Q: What is the starting design, and how does it sit on its target?

A: It is a nanobody against an ANTAR domain-containing protein from Paeniglutamicibacter sulfureus. Every structure and every change in binding described here is a prediction, and none is a measurement.

Q: So these are the two chains, each numbered sequentially from its first residue?

The target: MREALASRDVIGQAKGILVERYKLTAAEAFTLLAQASSRSNIKLVNVAGHLANTGNFPSPEPSSASV

The starting nanobody: EVQLVESGGGLVQAGGSLRLSCAASGRTSEIFLMGWFRQAPGKERTFVARILSSGGSTYYADSVKGRFTISRDNAKNTVYLQMNSLKPEDTAIYYCAALVVDSSGDVITYWGQGTQVTVSS

Folding the sequences together gives this model.
Amino acid sequence: MREALASRDVIGQAKGILVERYKLTAAEAFTLLAQASSRSNIKLVNVAGHLANTGNFPSPEPSSASV
Amino acid sequence: EVQLVESGGGLVQAGGSLRLSCAASGRTSEIFLMGWFRQAPGKERTFVARILSSGGSTYYADSVKGRFTISRDNAKNTVYLQMNSLKPEDTAIYYCAALVVDSSGDVITYWGQGTQVTVSS
């Protein structure tokens, strides 16, 4: 029942991270999330949730190994 | 993949100017934004400026606003950082970065090797 509101909240959290990190507008942050979601075939809420929980987009490689 | 090569760093007196360049090659059509970060000795890498691939919107850290200008030459896939009124506090290794969304949906930041900027008083 309340899952749609929770999904919008987590997407808002993810947008806020991207706004702060890359100095994007909210619309630009949403565009970045949407592109990542569409190309990976991962639902937007799950991409956003991963970013909100870990600080990183879903990735096949450990982020600490990339420089 | 995207490769980034910085150039234009050097030694300059306070109040002087430098122009940094960052040439991108490889899958440059997947770049979402490019930007500059810097790292002073013993400190964390910090944001300086970025420019979006779509629309060319720019943004600057407060510490450089009004002194630095980021720009892009689309024909050359090159991003520039014009640095005016340099201060000793601007001394750092300057890194070019590209945020890429690849065809698999992976979001990856590519970094250049860095170019040293030293501002002497």
């Amino acid at each position: 029942m309340r899952e749609a509101l929770a999904s919008r909240d987590v997407i808002g959290q993810a947008k806020g991270i991207l706004v702060e990190r890359y100095k994007l507008t909210a619309a630009e942050a949403f565009t970045l999330l949407a592109q990542a979601s569409s190309r990976s075939n991962i639902k937007l809420v799950n991409v956003a949730g991963h970013l909100a929980n870990t600080g990183n987009f879903p990735s096949p490689e450990p982020s600490s190994a990339s420089v | 993949e995207v490769q980034l090569v910085e150039s234009g760093g050097g030694l300059v007196q306070a109040g002087g100017s430098l122009r940094l360049s960052c040439a991108a090659s490889g899958r440059t059509s997947e770049i979402f934004l490019m930007g500059w970060f810097r790292q002073a000795p013993g400190k964390e890498r910090t944001f300086v400026a970025r420019i979006l691939s779509s629309g060319g919107s720019t943004y600057y850290a407060d510490s450089v606003k009004g002194r630095f200008t980021i720009s892009r030459d689309n024909a050359k896939n090159t991003v520039y950082l014009q640095m005016n009124s340099l201060k000793p506090e601007d001394t750092a290794i300057y890194y070019c970065a590209a945020l890429v969304v690849d065809s698999s949906g992976d979001v990856i930041t590519y970094w250049g090797q860095g170019t040293q900027v030293t501002v002497s008083s």

A: Yes. The binder's Phe32 and Leu33 in CDR1, with Leu99 in CDR3, lie against the target's Tyr22, Leu24, Leu32 and Gln35. In CDR2, Arg50 hydrogen-bonds to the backbone of target Tyr22 and Lys23, and Leu52 rests on target Glu28. Binder Phe47 and Tyr59 flank that same lysine. Along CDR3, Val101 meets target Gln35 and Arg39, while Asp106 and Val107 reach target Pro60 and Phe57. Framework Trp111 touches the target's last residue, Val67.

Q: What happens with Arg50Thr, in CDR2?

A: This candidate is predicted to bind worse than its parent, the best design so far. Arginine reaches the backbone of target Tyr22 and Lys23, whereas threonine only grazes Tyr22, probably too short to make those hydrogen bonds. Binder Phe32 also loses target Leu24. New contacts from binder Tyr59 to target Glu28 and from Val101 to target Ala36 do not compensate.

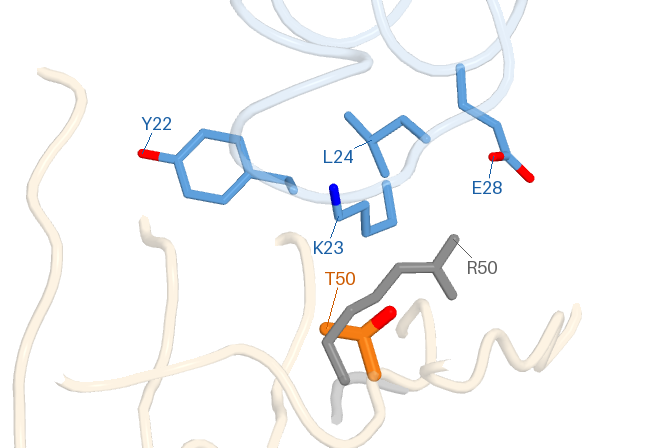
Arg50Thr beside target Tyr22, Lys23, Leu24 and Glu28, with the old side chain gray, the new one orange and the target's residues blue. Each close-up shows one of several predicted models, with close polar atoms joined by dashes; the description keeps to bonds found in a majority of the models.

Q: And Gly105Asn, in CDR3?

A: It is expected to hurt badly. The glycine lies just within reach of target Ala36, Arg39 and Ser40, and with asparagine the complex cannot be placed reliably. There may be no room for a side chain, or the loop may need a backbone shape that glycine adopts most easily.

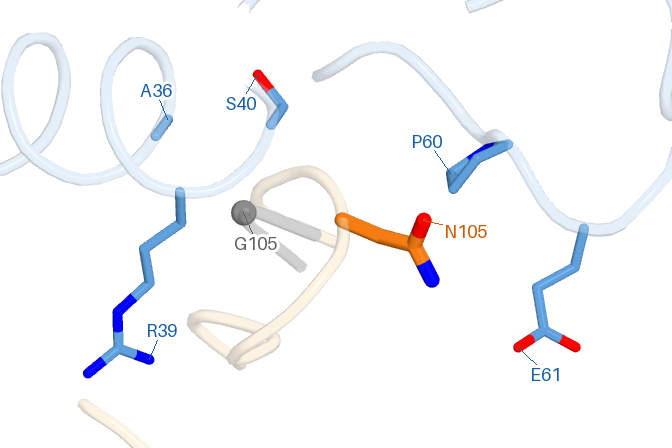
Gly105Asn near target Ala36, Arg39, Ser40 and Pro60.

Q: How does Arg50Asp fare?

A: It comes out far behind in the prediction, with no dependable binding arrangement. Aspartate cannot donate hydrogen bonds as arginine does, and it would put a negative charge near target Glu28. Both could contribute.

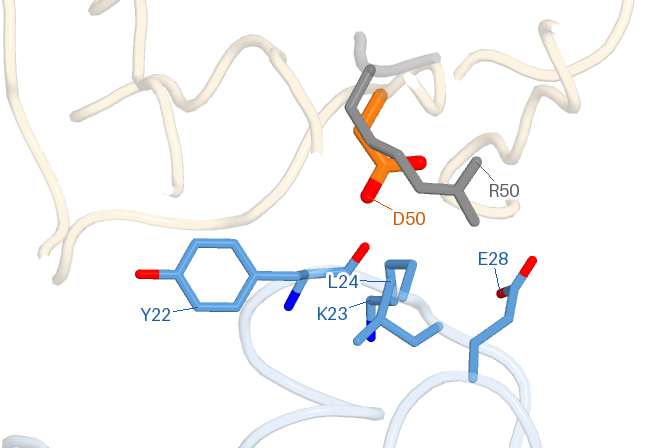
Arg50Asp with target Tyr22, Lys23, Leu24 and Glu28.

Q: What about Ser57Asp, also in CDR2?

A: The substitution is predicted to be harmless, though no improvement, so the parent stays. Serine only brushes target Glu28, and aspartate brings a like charge close to it. That would ordinarily repel, but perhaps this spot is exposed enough for water to screen the charges.

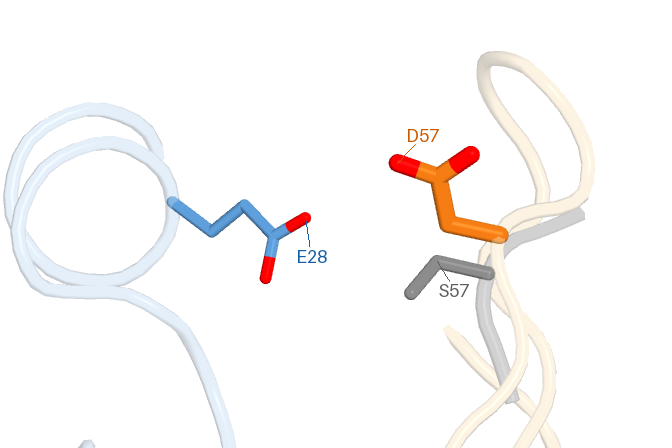
Ser57Asp next to target Glu28.

Q: What does Leu33Asp + Tyr59Ile + Val101Ile do?

A: Predicted binding is about unchanged, and the candidate is not kept. Position 33 gives up target Tyr22 and only skims Leu24, while position 59 shifts from target Lys23 to Leu24. Ile101 retains valine's contacts, including the backbone hydrogen bond to target Arg39, and adds target Leu32, which binder Leu99 loses. Binder Ser57 gains a hydrogen bond to target Glu28. Gains and losses may cancel.

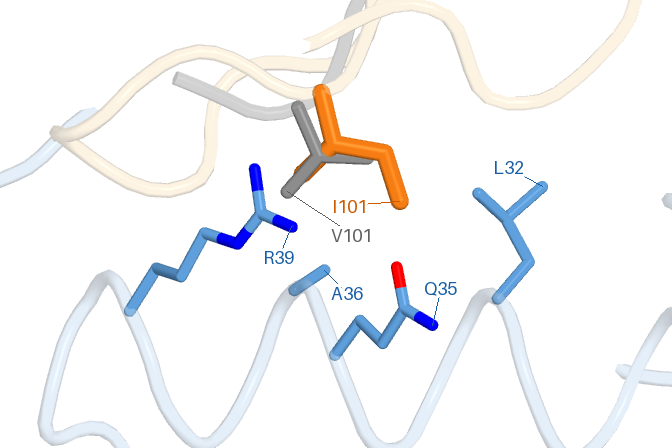
Val101Ile among target Leu32, Gln35, Ala36 and Arg39.

Q: And Tyr59Phe + Leu99Tyr + Ser104Asp?

A: Together they are predicted to weaken binding. In the parent, Tyr59 lies against target Lys23, Leu99 against Tyr22 and Leu32, and Ser104 lightly against Arg39 and Ser40. The candidate's position on the target is uncertain, so there are no new contacts to compare. A bulkier residue at 99 could crowd the hydrophobic patch, but any of the three might be responsible.

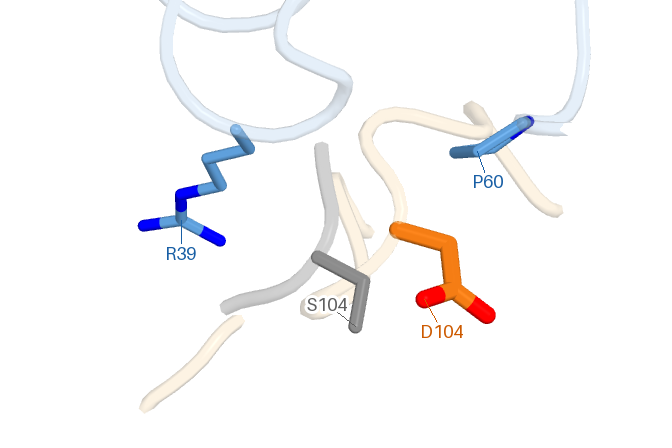
Ser104Asp near target Arg39 and Pro60.

Q: How about Val101Arg, in CDR3?

A: This is predicted to be very harmful. Valine nestles against target Gln35 and Arg39, with its backbone hydrogen-bonded to the latter, and the arginine version yields no trustworthy complex. A long, positive side chain plausibly fits poorly against a helix that already presents an arginine there.

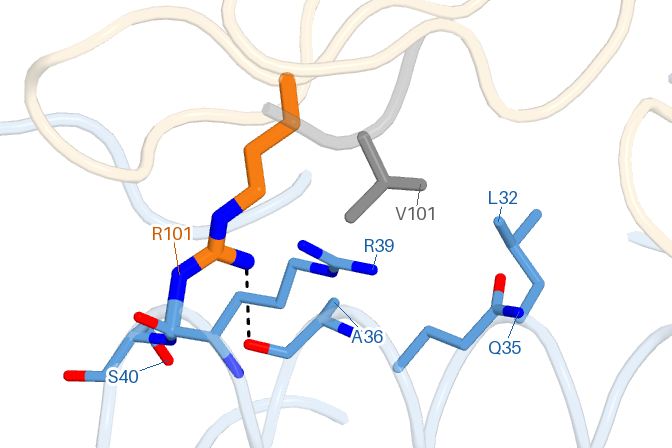
Val101Arg facing target Leu32, Gln35, Ala36, Arg39 and Ser40.

Q: What comes of Leu52Tyr + Asp102Thr + Ser103Asp?

A: The candidate is predicted to bind better and becomes the parent. Tyr52 rests on target Glu28 as leucine did, while positions 102 and 103 remain at the fringe of target Arg39. Binder Arg50 now also lies against target Lys23, and Leu99 loses target Leu32. Tyrosine may offer a broader surface, and the relocated negative charge may suit Arg39, but no substitution can be credited individually.

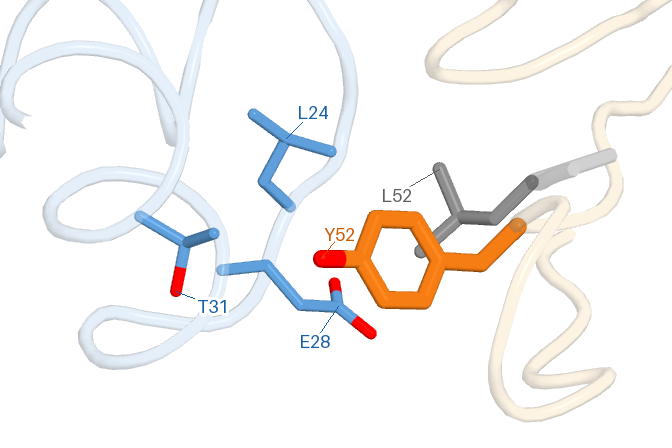
Leu52Tyr with target Leu24, Glu28 and Thr31.

Q: On that parent, what does Phe32His + Val101Ser + Asp106Gln do?

A: It is predicted to weaken binding greatly. Phe32 covers target Leu24, Thr31, Leu32 and Gln35, whereas histidine keeps only Leu32 and a hydrogen bond to Gln35. Ser101 preserves the backbone bond to target Arg39 but loses valine's side-chain contacts, and Gln106 loosens the hold on target Pro60. Contacts appear elsewhere, including a salt bridge from binder Glu30 to target Arg39, yet they apparently cannot replace the lost nonpolar packing.

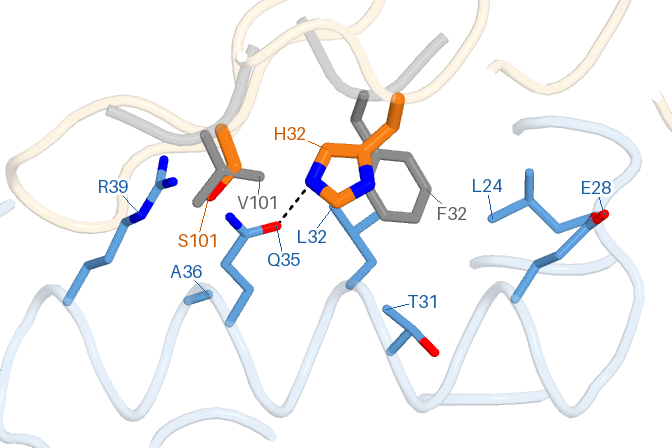
Phe32His + Val101Ser against target Leu24, Leu32, Gln35 and Arg39.

Q: And Thr102Ala + Asp103Ser + Val107Ile, all in CDR3?

A: That combination falls far behind in the prediction. Positions 102 and 103 hardly touch target Arg39 before or after. Ile107 keeps target Phe57 but exchanges Leu32 for Ala36. That shift, or the lost negative charge near Arg39, might matter, but the contacts do not explain so large a drop.

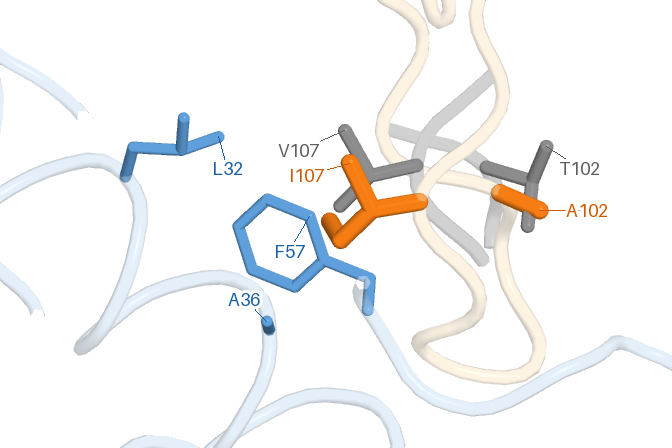
Val107Ile + Thr102Ala, with target Leu32, Ala36 and Phe57.

Q: What about Phe32Tyr alone, in CDR1?

A: The candidate is predicted to bind much worse. Tyrosine still touches target Leu24, Thr31 and Leu32, and adds hydrogen bonds to the backbone of Glu28 and Leu32. However, it loses target Gln35, and binder Val101 no longer packs against Arg39. Accommodating the hydroxyl seems to disturb a fit that suits the plain ring, so extra hydrogen bonds need not mean a gain.

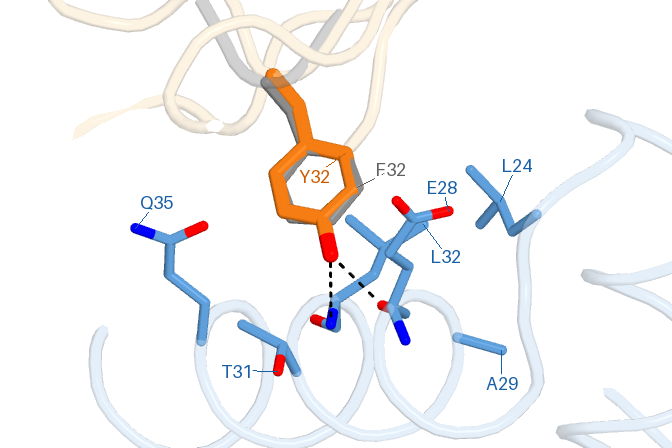
Phe32Tyr among target Leu24, Glu28, Thr31, Leu32 and Gln35.

Q: How does Ser104Arg, in CDR3, fare?

A: It is expected to help, and it is carried forward. Serine makes only glancing contact with target Arg39 and Ser40, and arginine does the same while also brushing Pro60. No firm new interaction appears, and the positive charge is near another arginine, so the contacts leave this gain unexplained.

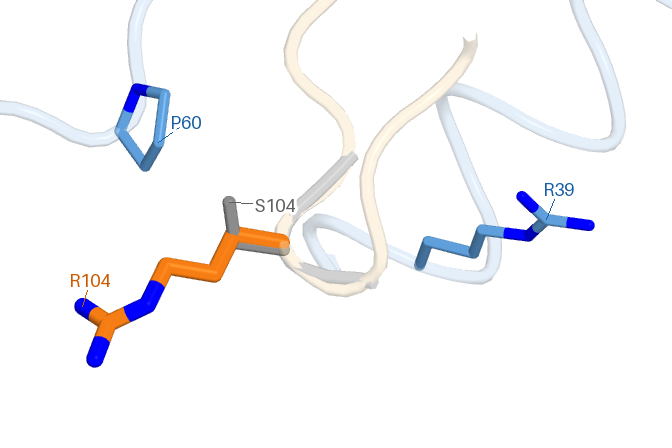
Ser104Arg near target Arg39 and Pro60.

Q: What happens with Arg50Leu + Ser57Lys + Asp106Phe?

A: They are expected to hurt severely. In this parent, Arg50 lies along target Lys23, hydrogen-bonds to its backbone and forms a salt bridge with Glu28. Ser57 also bonds to Glu28, and Asp106 rests on target Pro60. The candidate has no reliable placement. Leucine can supply neither of arginine's polar interactions, making it a likely culprit, though the other two substitutions may contribute.

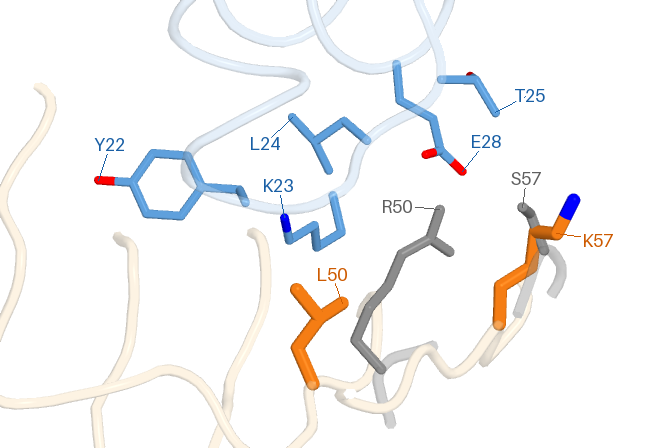
Arg50Leu + Ser57Lys beside target Tyr22, Lys23, Leu24 and Glu28.

Q: And Ser54Gly, in CDR2?

A: It is predicted to strengthen binding, so this candidate becomes the parent. Neither serine nor glycine makes a lasting contact with the target. The benefit is presumably indirect: glycine may ease the turn of the loop that carries binder Arg50, Tyr52 and Ser57.

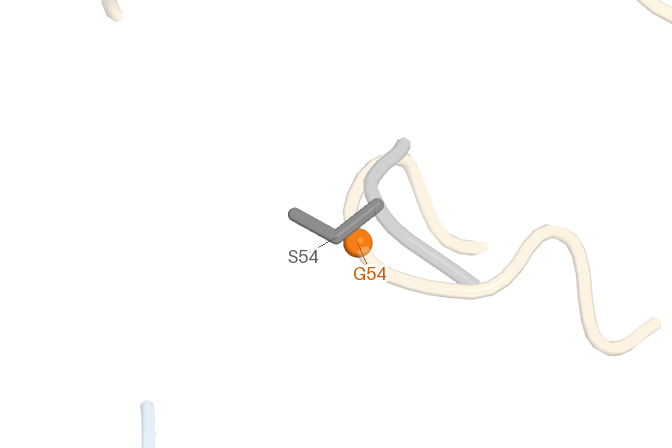
Ser54Gly, with no target residue close enough to be drawn.

Q: What does Arg50Ser do?

A: It is predicted to be highly harmful. Serine scarcely reaches target Lys23, so the backbone hydrogen bond, the packing and the salt bridge to Glu28 all disappear. Binder Val101 also loses its packing against target Arg39. As with threonine, a small polar side chain appears unable to span the gap.

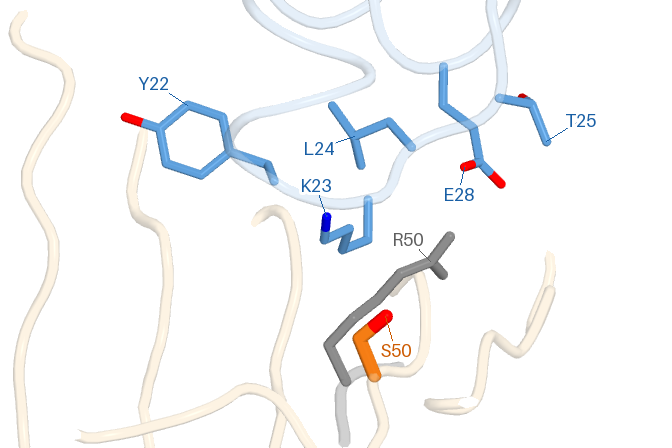
Arg50Ser with target Tyr22, Lys23, Leu24 and Glu28.

Q: How about Leu33Val + Arg50Tyr + Leu99Phe?

A: The prediction puts this candidate far behind, without a credible binding arrangement. The parent's Leu33 and Leu99 touch target Leu24 and Tyr22 respectively, and both are reshaped here. Tyrosine at 50 is large but lacks the positive charge that pairs with target Glu28. The loss fits the other replacements of Arg50, although blame cannot be divided among the three.

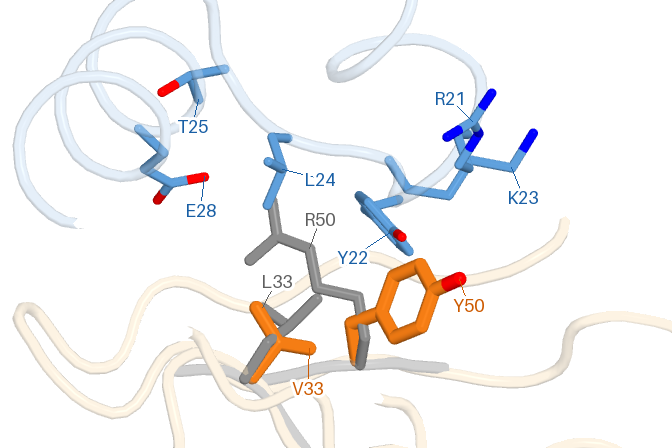
Arg50Tyr + Leu33Val, laid onto the earlier design's pose, near target Tyr22, Lys23, Leu24 and Glu28.

Q: And Tyr52His + Ser57Tyr + Asp103Glu?

A: Together they are predicted to weaken binding sharply. Tyr52's packing against target Glu28 and Ser57's hydrogen bond to it both fade to slight touches. Glu103, like aspartate, stays marginal to target Arg39. Loosening two contacts with Glu28 at once is a plausible cause, though neither is isolated.

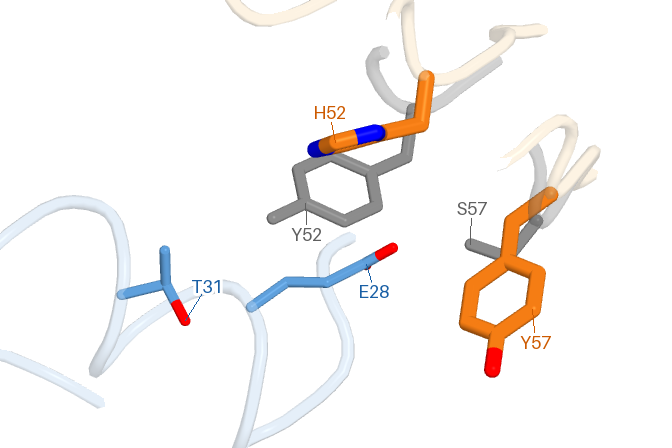
Tyr52His + Ser57Tyr near target Glu28 and Thr31.

Q: What does Gly105Asn do on the current parent?

A: It is predicted to bind far worse here too. Glycine still skirts target Ala36, Arg39 and Ser40, and asparagine again leaves the complex uncertain. The same result in two backgrounds suggests a need for glycine's small size or flexibility.

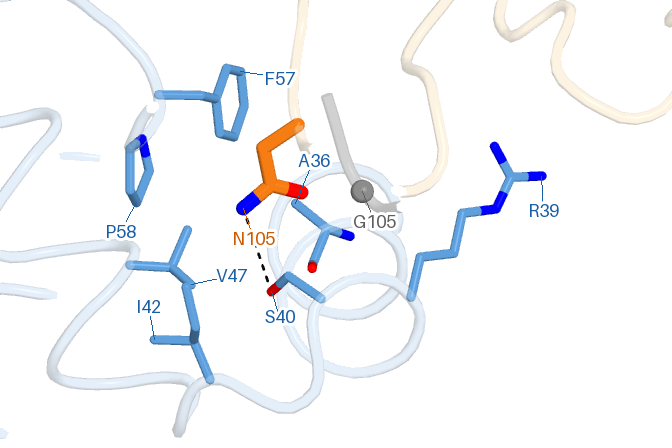
Gly105Asn amid target Ala36, Arg39, Ser40, Phe57 and Pro58.

Q: Which design is best overall?

A: The one carrying Leu52Tyr + Ser54Gly + Asp102Thr + Ser103Asp + Ser104Arg. It is predicted to bind far better than the start, and its interface is modelled with confidence.

Its sequence: EVQLVESGGGLVQAGGSLRLSCAASGRTSEIFLMGWFRQAPGKERTFVARIYSGGGSTYYADSVKGRFTISRDNAKNTVYLQMNSLKPEDTAIYYCAALVVTDRGDVITYWGQGTQVTVSS

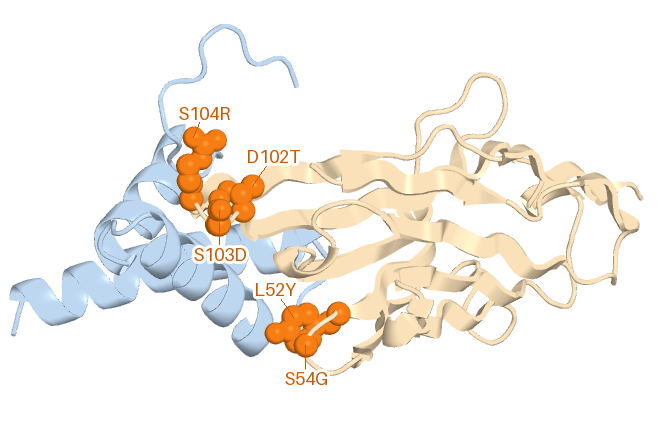
The whole final complex, with the target pale blue, the binder pale orange and the side chains that differ from the start as orange spheres.

Q: What, then, does this target want from a binder?

A: The predictions favor arginine at binder position 50, reaching both the backbone of target Lys23 and the charge of Glu28. Every candidate replacing it falls behind. Around it, the best design sets Phe47 and Tyr59 against Lys23, and Tyr52 and Ser57 against Glu28.

They also favor nonpolar packing: phenylalanine at 32 over target Leu24, Thr31, Leu32 and Gln35, and a compact branched residue at 101 against Gln35 and Arg39, where isoleucine appears tolerable in combination. Leu33, Leu99 and Val107 complete the surface, though none is varied alone.

The gains come from the edges, with glycine at 54, arginine at 104 and the joint change at 52, 102 and 103. The predictions argue against a hydroxyl on the ring at 32, arginine at 101 and asparagine in place of Gly105, a residue that seems to matter despite hardly touching the target.